# Shape and Charge at the Surface of a Cysteine Dioxygenase Family Protein

The target is a cysteine dioxygenase family protein from Allopusillimonas, and the sequence shown may be one domain of it. Enzymes of this family are best known for oxidizing the thiol group of cysteine.

Target sequence: MARKIDLACQGAADKLPQAVARILCEQGSDAVLLTPEQCKGNDQCYTRHLLYADPAGRYTVVAIVWSPGQQTPVHAHYTWCAYRVFSGSLEEDRYQWDAGHACAHHGATVARVAGQTGFGHAGMDQIHRLRNTSAHPAISIHVYGVDAARVSTHVNRLAPEAHESQREAELA

The binder is a minibinder of 83 residues, and its strands and loops supply most of the contacts.

Starting design: MTLADAIDAAYDRFVAEARRRFGDLGVSGYEHYFDPVETDAGPVRIRAVVEPAVDPEEPVVHLQIRFADGRLDYEARAVPVKR

Folding the sequences together gives this model.
């Protein structure tokens, strides 16, 4: 996996997220990628586990474990990203950015089952929320275009939803 | 008060409240909108949201700062684990 991602990093930058998603899609079931600890979730929030840090700092691979009902905030990304559902299922809510009001509007929701992938570029043109709406745990594998020291703080960028933006303006 | 002081105060209050309610800051979707506060950069409204860090790091508080003109700014802070 990492060898193929390293090669993809040498290619066209605008194709990198999709190329990484394809690499993730081609990855067979491989228990060596996930230890029991890396499959460990908790009942209060989804968990994120470091799987691999590119020594050159170009990307970081993370496992996310989702107990039933767990979800991210609505967000965009400071970097490119790609993910694959490893086990279970997730829903991806997609949003469009309204630059005039600095808020996000819900567009579509896509179901993702094990083996399915998603990808995105940095910026406000790709906004989503991932949710585990099932009664079973889910695990997803994510690749982010940042070094490991920044992967916790420099990937997800909040995107206020339209109703939140209206509430903020009324209070100002 | 400076903008930096307002952000620090919001962060401290958010972390203290989240720890008191949940013991652990990994609660999915936990967020708070603070009342508008006057700063040397004008009135601002701060939103805080907690997200789990990538292990072995600590949880992350994302701060969204909305200015009177509608502009947004962002900051993220790792939350030290109580030892």

All structures and binding effects described here are computed estimates, and only experiments could confirm them.

The site on the target is chemically mixed. One helix offers charged residues, target Glu164, Arg167 and Glu168, with target Ser165 among them. Nonpolar surface comes from target Leu50, Val62, Trp97, Ala102, Val151, Leu158 and Pro160. Target Arg48, Tyr46 and Asn156 add polar and charged partners, and several backbone groups are open to hydrogen bonds.

The starting design is the first reference. Each trial is compared with the current reference, which changes only when a variant is predicted to bind better.

## 1. Trial 1: Arg45Tyr, Glu51Pro, Val60Ala

Three substitutions on the binder's strands are made together. Arg45 lies against target Glu168 and Leu171. Glu51 hydrogen-bonds to target Tyr46 and Asn156 and forms a salt bridge with target Arg48. Val60 rests against target Ser152 and Thr153.

The variant is expected to be a much weaker binder, and the reference stands. The model gives no dependable placement for it, so its new contacts cannot be read. Proline cannot replace the negative charge that glutamate offers target Arg48, which may contribute, but the trial does not separate the three changes.

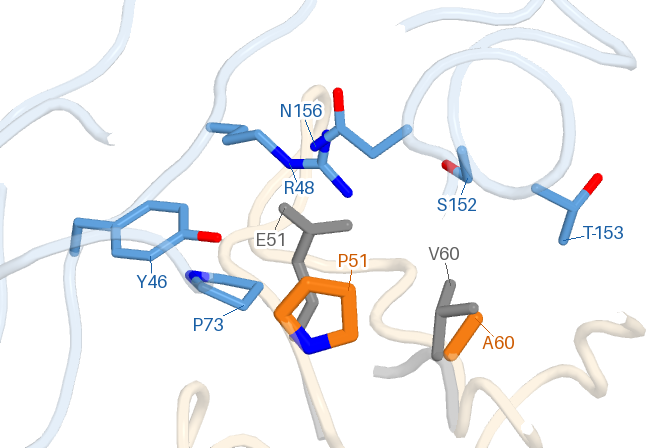
Glu51Pro and Val60Ala laid onto the earlier design's pose, with old side chains in gray, new ones in orange and target Tyr46, Arg48, Pro73, Ser152, Thr153 and Asn156 in blue. Throughout, dashed lines are the polar contacts of just the one model drawn; the text counts only contacts that most of the models share.

## 2. Trial 2: Gln64Val, Tyr74Arg

Both positions lie on strands near target Leu158. Gln64 sits against target Pro160 and hydrogen-bonds to target Glu168. Tyr74 covers target Arg157 and Leu158, and its side chain hydrogen-bonds to the backbone of Leu158.

Predicted binding is essentially unchanged, and the reference is kept. Val64 now rests against target Leu158 but has no hydrogen bond to Glu168. Arg74 keeps the bond to the Leu158 backbone, though its positive charge lies close to that of target Arg157. Elsewhere, Ser28 loses a backbone hydrogen bond to target Gln44. Gains and losses may roughly cancel.

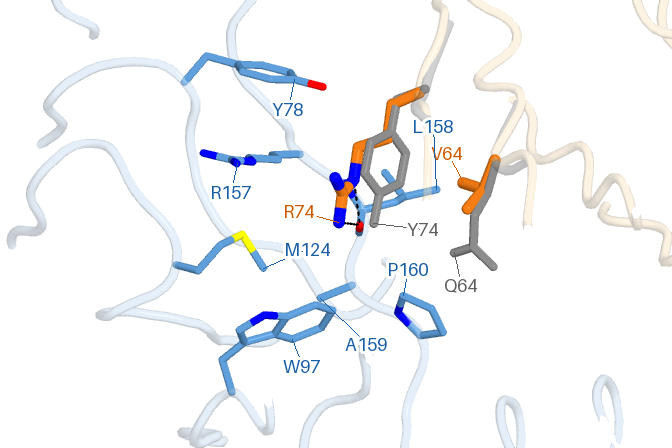
Tyr74Arg and Gln64Val beside target Tyr78, Trp97, Met124, Arg157, Leu158, Ala159 and Pro160.

## 3. Trial 3: Pro59Asn

Pro59 is on the third strand of the binder and has no steady contact with the target. The single substitution puts a polar asparagine there.

The variant outperforms the reference in silico and becomes the new reference, carrying Asn59 forward. Asn59 has no steady target contact either, and a few contacts elsewhere are lost, including a backbone hydrogen bond between Asp55 and target Arg48. The contacts therefore do not explain the gain.

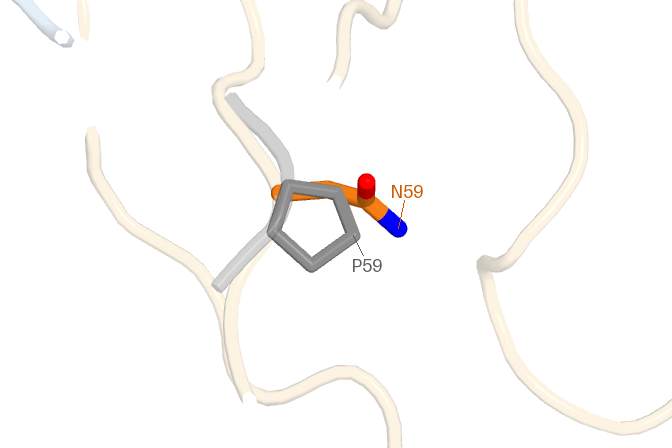
Pro59Asn, at a position with no target residue close enough to be drawn.

## 4. Trial 4: Glu31Arg

Glu31, on the first strand, has its negative charge close to that of target Glu164. Arginine reverses the charge at this position.

Computed binding goes down, and Glu31 is retained. Arg31 does form a salt bridge with target Glu164, and Gln64 gains a hydrogen bond to the backbone of target Leu158. On contacts alone this looks like an improvement, so they leave the result unexplained. A matched charge pair is evidently no guarantee of a better prediction.

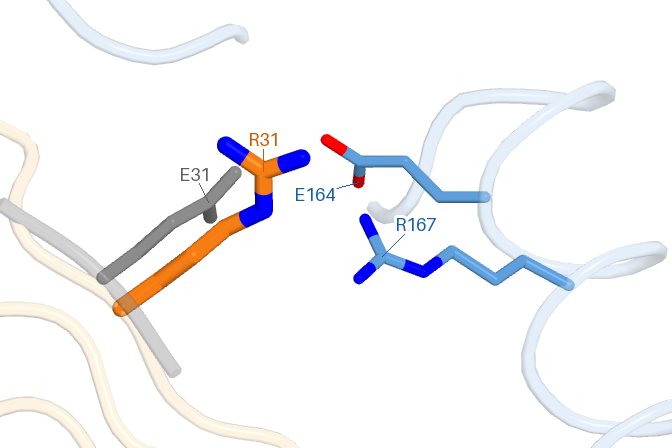
Glu31Arg near target Glu164 and Arg167.

## 5. Trial 5: Gly26Leu, Tyr74Arg

Gly26 is in a loop at the edge of target Gln44 and Cys45, with only marginal contact. Tyr74 is again replaced by arginine, this time without a change at position 64. It starts from contact with target Arg157 and Leu158 and a side-chain hydrogen bond to the Leu158 backbone.

This pair is expected to be a stronger binder, and Leu26 and Arg74 both join the reference. Leu26 remains marginal. Arg74 keeps its hydrogen bond and its contact with target Arg157 and Leu158, and it also reaches target Met124, despite the nearby like charge of Arg157. Arg66 gains a hydrogen bond to the backbone of target His101, while Leu72 loses contact with target Trp97 and Ala102. The longer reach of arginine may help, but the share due to each substitution is unknown.

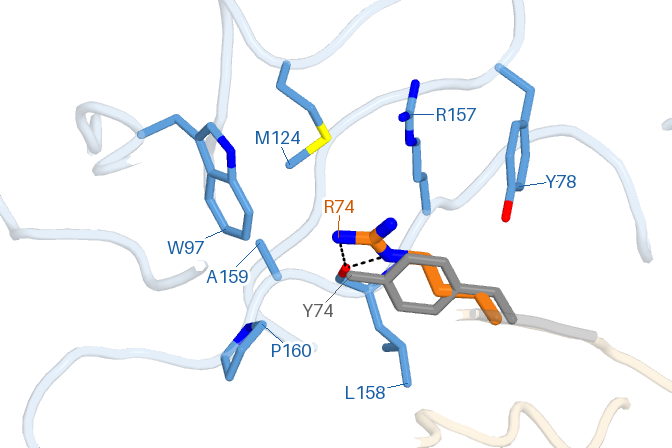
Tyr74Arg with target Tyr78, Trp97, Met124, Arg157, Leu158, Ala159 and Pro160.

## 6. Trial 6: Ala76Tyr

Ala76, on the fourth strand, makes only slight contact with target Thr153. Tyrosine adds a large aromatic ring and a hydroxyl group.

The variant underperforms in silico by a wide margin, so Ala76 stays. Tyr76 does gain contact with target Thr153 and a hydrogen bond to its backbone. The whole binder, however, shifts on the target, and Val49 loses its contact with target Pro73. The likely reason is size: the bulky ring may not fit without displacing the rest of the interface.

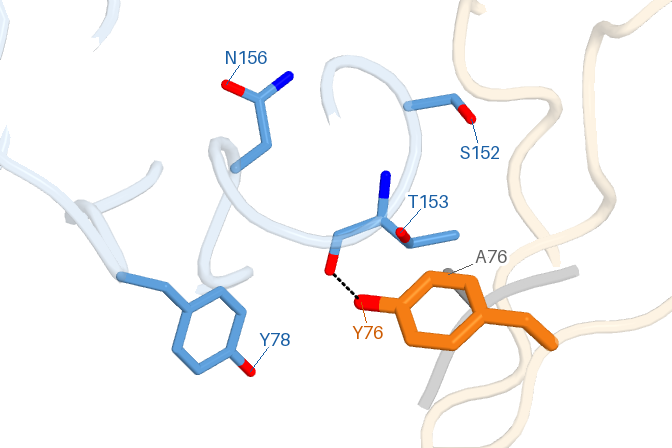
Ala76Tyr near target Tyr78, Ser152, Thr153 and Asn156.

## 7. Trial 7: Arg66Tyr

Arg66, on the third strand, has several roles in the reference. Its side chain hydrogen-bonds to the backbone of target His101 and Ala102 and to target Ser165, and it forms a salt bridge with target Glu168. Tyrosine is substituted here.

Predicted binding is much weaker, and Arg66 is kept. Tyr66 only lies against target Pro160, and all of the arginine's polar contacts are gone. Nearby, Tyr33 and Gln64 lose their hydrogen bonds to target Glu164 and Glu168. Tyrosine lacks the positive charge that pairs with Glu168, which probably accounts for much of the drop.

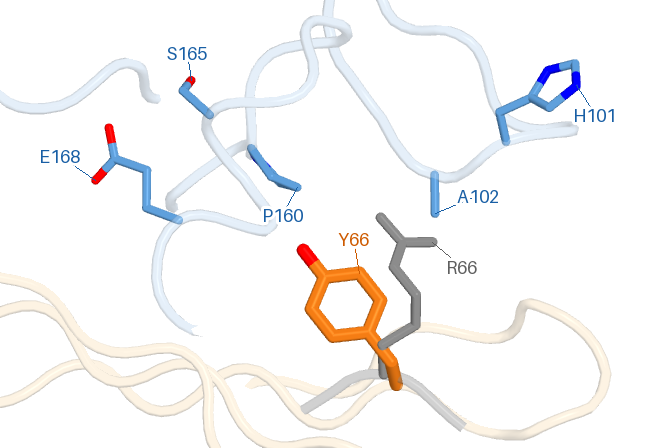
Arg66Tyr beside target His101, Ala102, Pro160, Ser165 and Glu168.

## 8. Trial 8: Glu51Asn, Arg74Ser

Glu51 holds target Tyr46 and Asn156 by hydrogen bonds and target Arg48 by a salt bridge. Arg74 lies along target Met124, Arg157 and Leu158 and hydrogen-bonds to the Leu158 backbone. Both are replaced by smaller, uncharged residues.

Computed binding goes down, and neither change is adopted. Asn51 keeps the bond to target Tyr46 and touches target Pro73, but it loses target Asn156 and the salt bridge. Ser74 instead hydrogen-bonds to target Tyr78, through both its backbone and its side chain. The lost charge pairing with Arg48 is one plausible cause, though the two substitutions cannot be told apart.

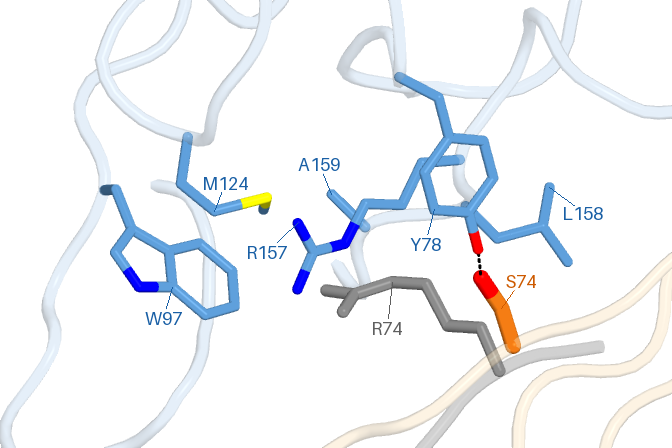
Arg74Ser with target Tyr78, Trp97, Met124, Arg157, Leu158 and Ala159.

## 9. Trial 9: Val27Gln, Ala53Gly, Val54Asp

All three positions are in loops. Val27 has marginal contact with target Gln44 and Cys45, and Ala53 has the same with target Arg48 and Ser152. Val54 nestles against target Arg48, Val62 and Val151, and its backbone hydrogen-bonds to target Ser152.

The variant is expected to be a much weaker binder, and the reference is unchanged. Asp54 hydrogen-bonds to target Ser152 but gives up Arg48, Val62 and Val151. Gly53 gains a backbone hydrogen bond to target Arg48, while Glu51 loses its salt bridge with that same residue. A charged aspartate is a poor match for the valines, which may explain part of the loss.

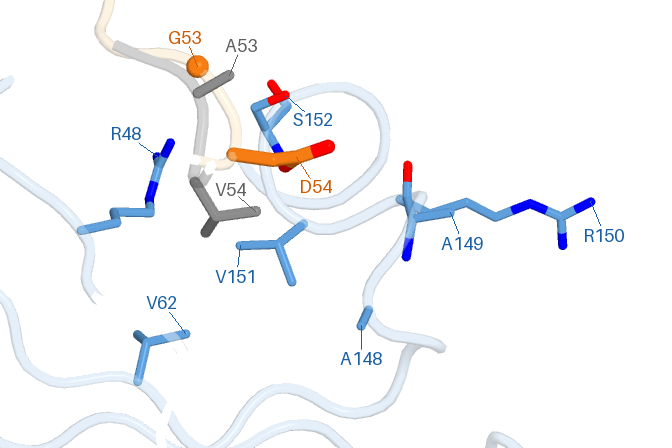
Val54Asp and Ala53Gly near target Arg48, Val62, Ala148, Ala149, Arg150, Val151 and Ser152.

## 10. Trial 10: Leu26Asn, Ala53Pro, His62Gln

Leu26 and Ala53 are loop residues with slight contacts, the first with target Gln44 and Cys45 and the second with target Arg48 and Ser152. His62, on the third strand, sits against target Asn156 and Leu158.

Predicted binding is sharply reduced, and none of the three is carried forward. The model cannot place this variant reliably, so there are no new contacts to interpret, and the loss cannot be assigned to any one substitution.

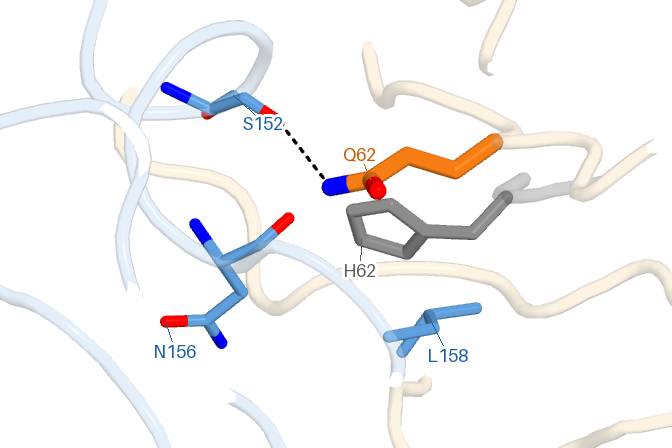
His62Gln near target Ser152, Asn156 and Leu158.

## 11. Trial 11: Arg74Lys

Arg74 contacts target Met124, Arg157 and Leu158 and hydrogen-bonds to the Leu158 backbone. Lysine keeps the positive charge but changes the group that carries it.

The variant is predicted to bind less strongly, and Arg74 remains. Lys74 keeps the hydrogen bond and the contact with target Arg157 and Leu158, and still lies near the like charge of Arg157. What it loses is target Met124. Since the charge is conserved, that smaller contact may be the reason, although Leu72 and Ala76 each gain a contact elsewhere.

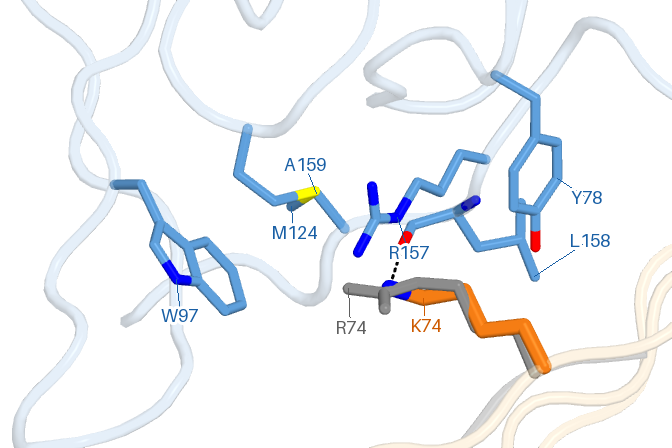
Arg74Lys with target Tyr78, Trp97, Met124, Arg157, Leu158 and Ala159.

## 12. Trial 12: Val50Thr, Gln64Val, Phe67Leu

Val50 and Phe67 are strand residues with no steady target contact. Gln64 sits against target Pro160 and hydrogen-bonds to target Glu168.

Predicted binding is improved, and Thr50, Val64 and Leu67 all enter the reference. Val64 exchanges its earlier contacts for target Leu158, while Thr50 and Leu67 still touch nothing steadily. Elsewhere, Val27 and Ser28 gain contacts with target Gln44 and Leu72 regains target Trp97, but Tyr33 loses its hydrogen bond to target Glu164. Nonpolar valine suits nonpolar Leu158, yet the credit cannot be divided among the three.

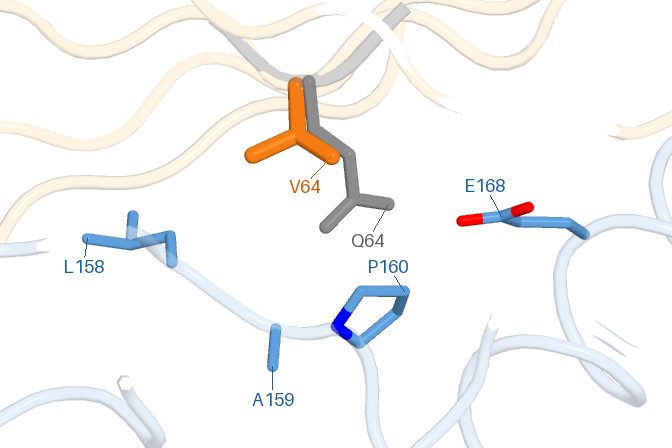
Gln64Val near target Leu158, Ala159, Pro160 and Glu168.

## 13. Trial 13: Leu72Ala

Leu72, on the fourth strand, fills the space beside target Trp97, Ala102 and Pro160. Alanine keeps the nonpolar character but removes most of the side chain.

Computed binding goes down sharply, and Leu72 is retained. Ala72 has no steady target contact, and Ser28 also loses its contacts with target Gln44 and Cys45. The simplest inference is that alanine is too small to reach this nonpolar surface.

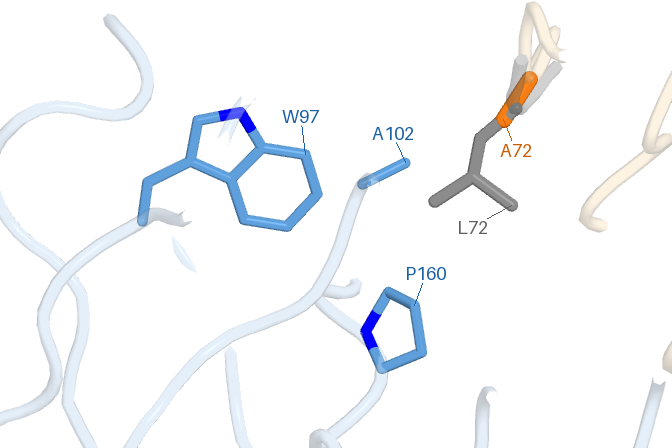
Leu72Ala beside target Trp97, Ala102 and Pro160.

## 14. Trial 14: Arg47Glu, Glu51Ala

Arg47 forms a salt bridge with target Glu164. Glu51 has its salt bridge with target Arg48 and its hydrogen bonds to target Tyr46 and Asn156. One substitution reverses a charge and the other removes one.

The pair is expected to be a weaker binder, and the reference stands. Glu47 only skirts target Pro160, and Ala51 only grazes target Tyr46. Both salt bridges are gone, a likely cause of the loss, but the trial does not show which matters more.

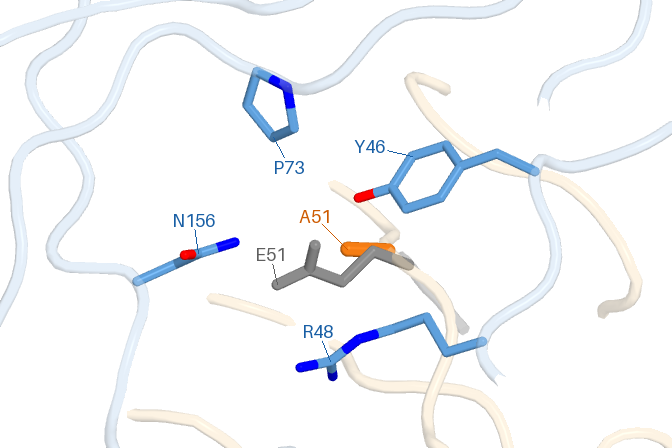
Glu51Ala near target Tyr46, Arg48, Pro73 and Asn156.

## 15. Trial 15: Val54Asp

This substitution, seen earlier in a group of three, is now made alone. Val54 sits against target Arg48, Val62 and Val151, with a backbone hydrogen bond to target Ser152.

Predicted binding is much weaker, and Val54 stays. No trustworthy placement emerges, so the new contacts are unknown. Aspartate by itself is enough for a large predicted loss, consistent with a charged group being unsuited to this largely nonpolar spot.

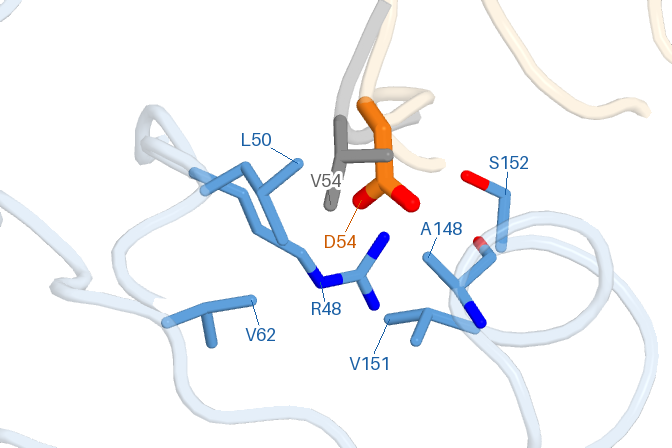
Val54Asp with target Arg48, Leu50, Val62, Ala148, Val151 and Ser152.

## 16. Trial 16: Arg45His

Arg45, on the second strand, rests against target Glu168. Histidine is smaller and carries a ring.

Predicted binding shows no real change, and Arg45 is kept. His45 still lies against target Glu168 and adds a hydrogen bond to its backbone. Preserved contact with Glu168 may be why the substitution is tolerated.

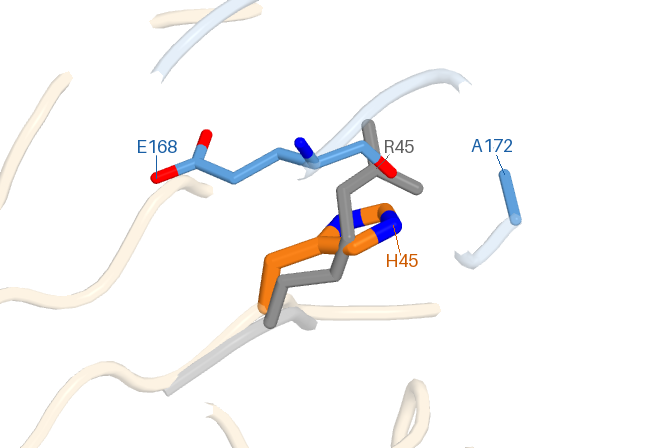
Arg45His near target Glu168 and Ala172.

## The best design

The best design is the reference set in Trial 12. It differs from the starting design by Gly26Leu, Val50Thr, Pro59Asn, Gln64Val, Phe67Leu and Tyr74Arg, and it is predicted to bind much more strongly.

Final design: MTLADAIDAAYDRFVAEARRRFGDLLVSGYEHYFDPVETDAGPVRIRAVTEPAVDPEENVVHLVIRLADGRLDREARAVPVKR

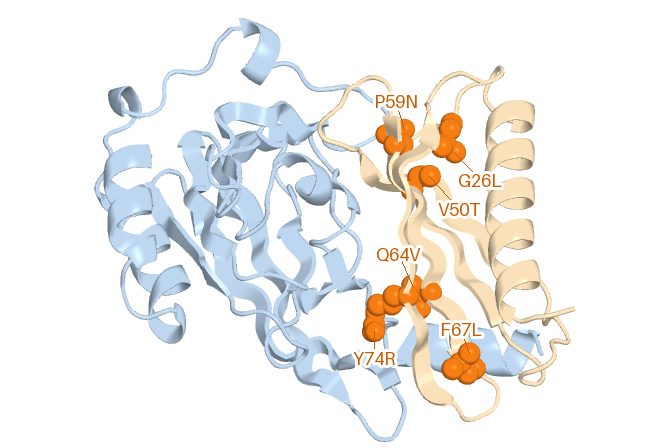
The whole final complex, with the target in pale blue, the binder in pale orange and the side chains that differ from the start as orange spheres.

## What this target wants from a binder

The predictions favor a few well-matched anchors. Position 72 needs a leucine-sized nonpolar side chain against target Trp97, Ala102 and Pro160, since alanine alone costs much. Position 54 favors valine beside target Val62 and Val151, and aspartate should be avoided there. Position 66 favors arginine, which pairs with target Glu168 and bonds to nearby backbone, over tyrosine.

Position 76 favors small alanine over bulky tyrosine. At position 74, arginine is preferred to lysine, though its advantage over the original tyrosine was seen only alongside Gly26Leu. Glutamate at 51, facing target Arg48, and arginine at 47, facing target Glu164, also look worth keeping, but their replacements were tested only in combination. Valine at 64 is promising against target Leu158, with the same caution.

Position 45 accepts arginine or histidine. Two results limit simple rules: Glu31Arg gains a salt bridge yet is predicted to be weaker, and Pro59Asn is predicted to be stronger without touching the target. Contacts are a good guide here, but not a complete one.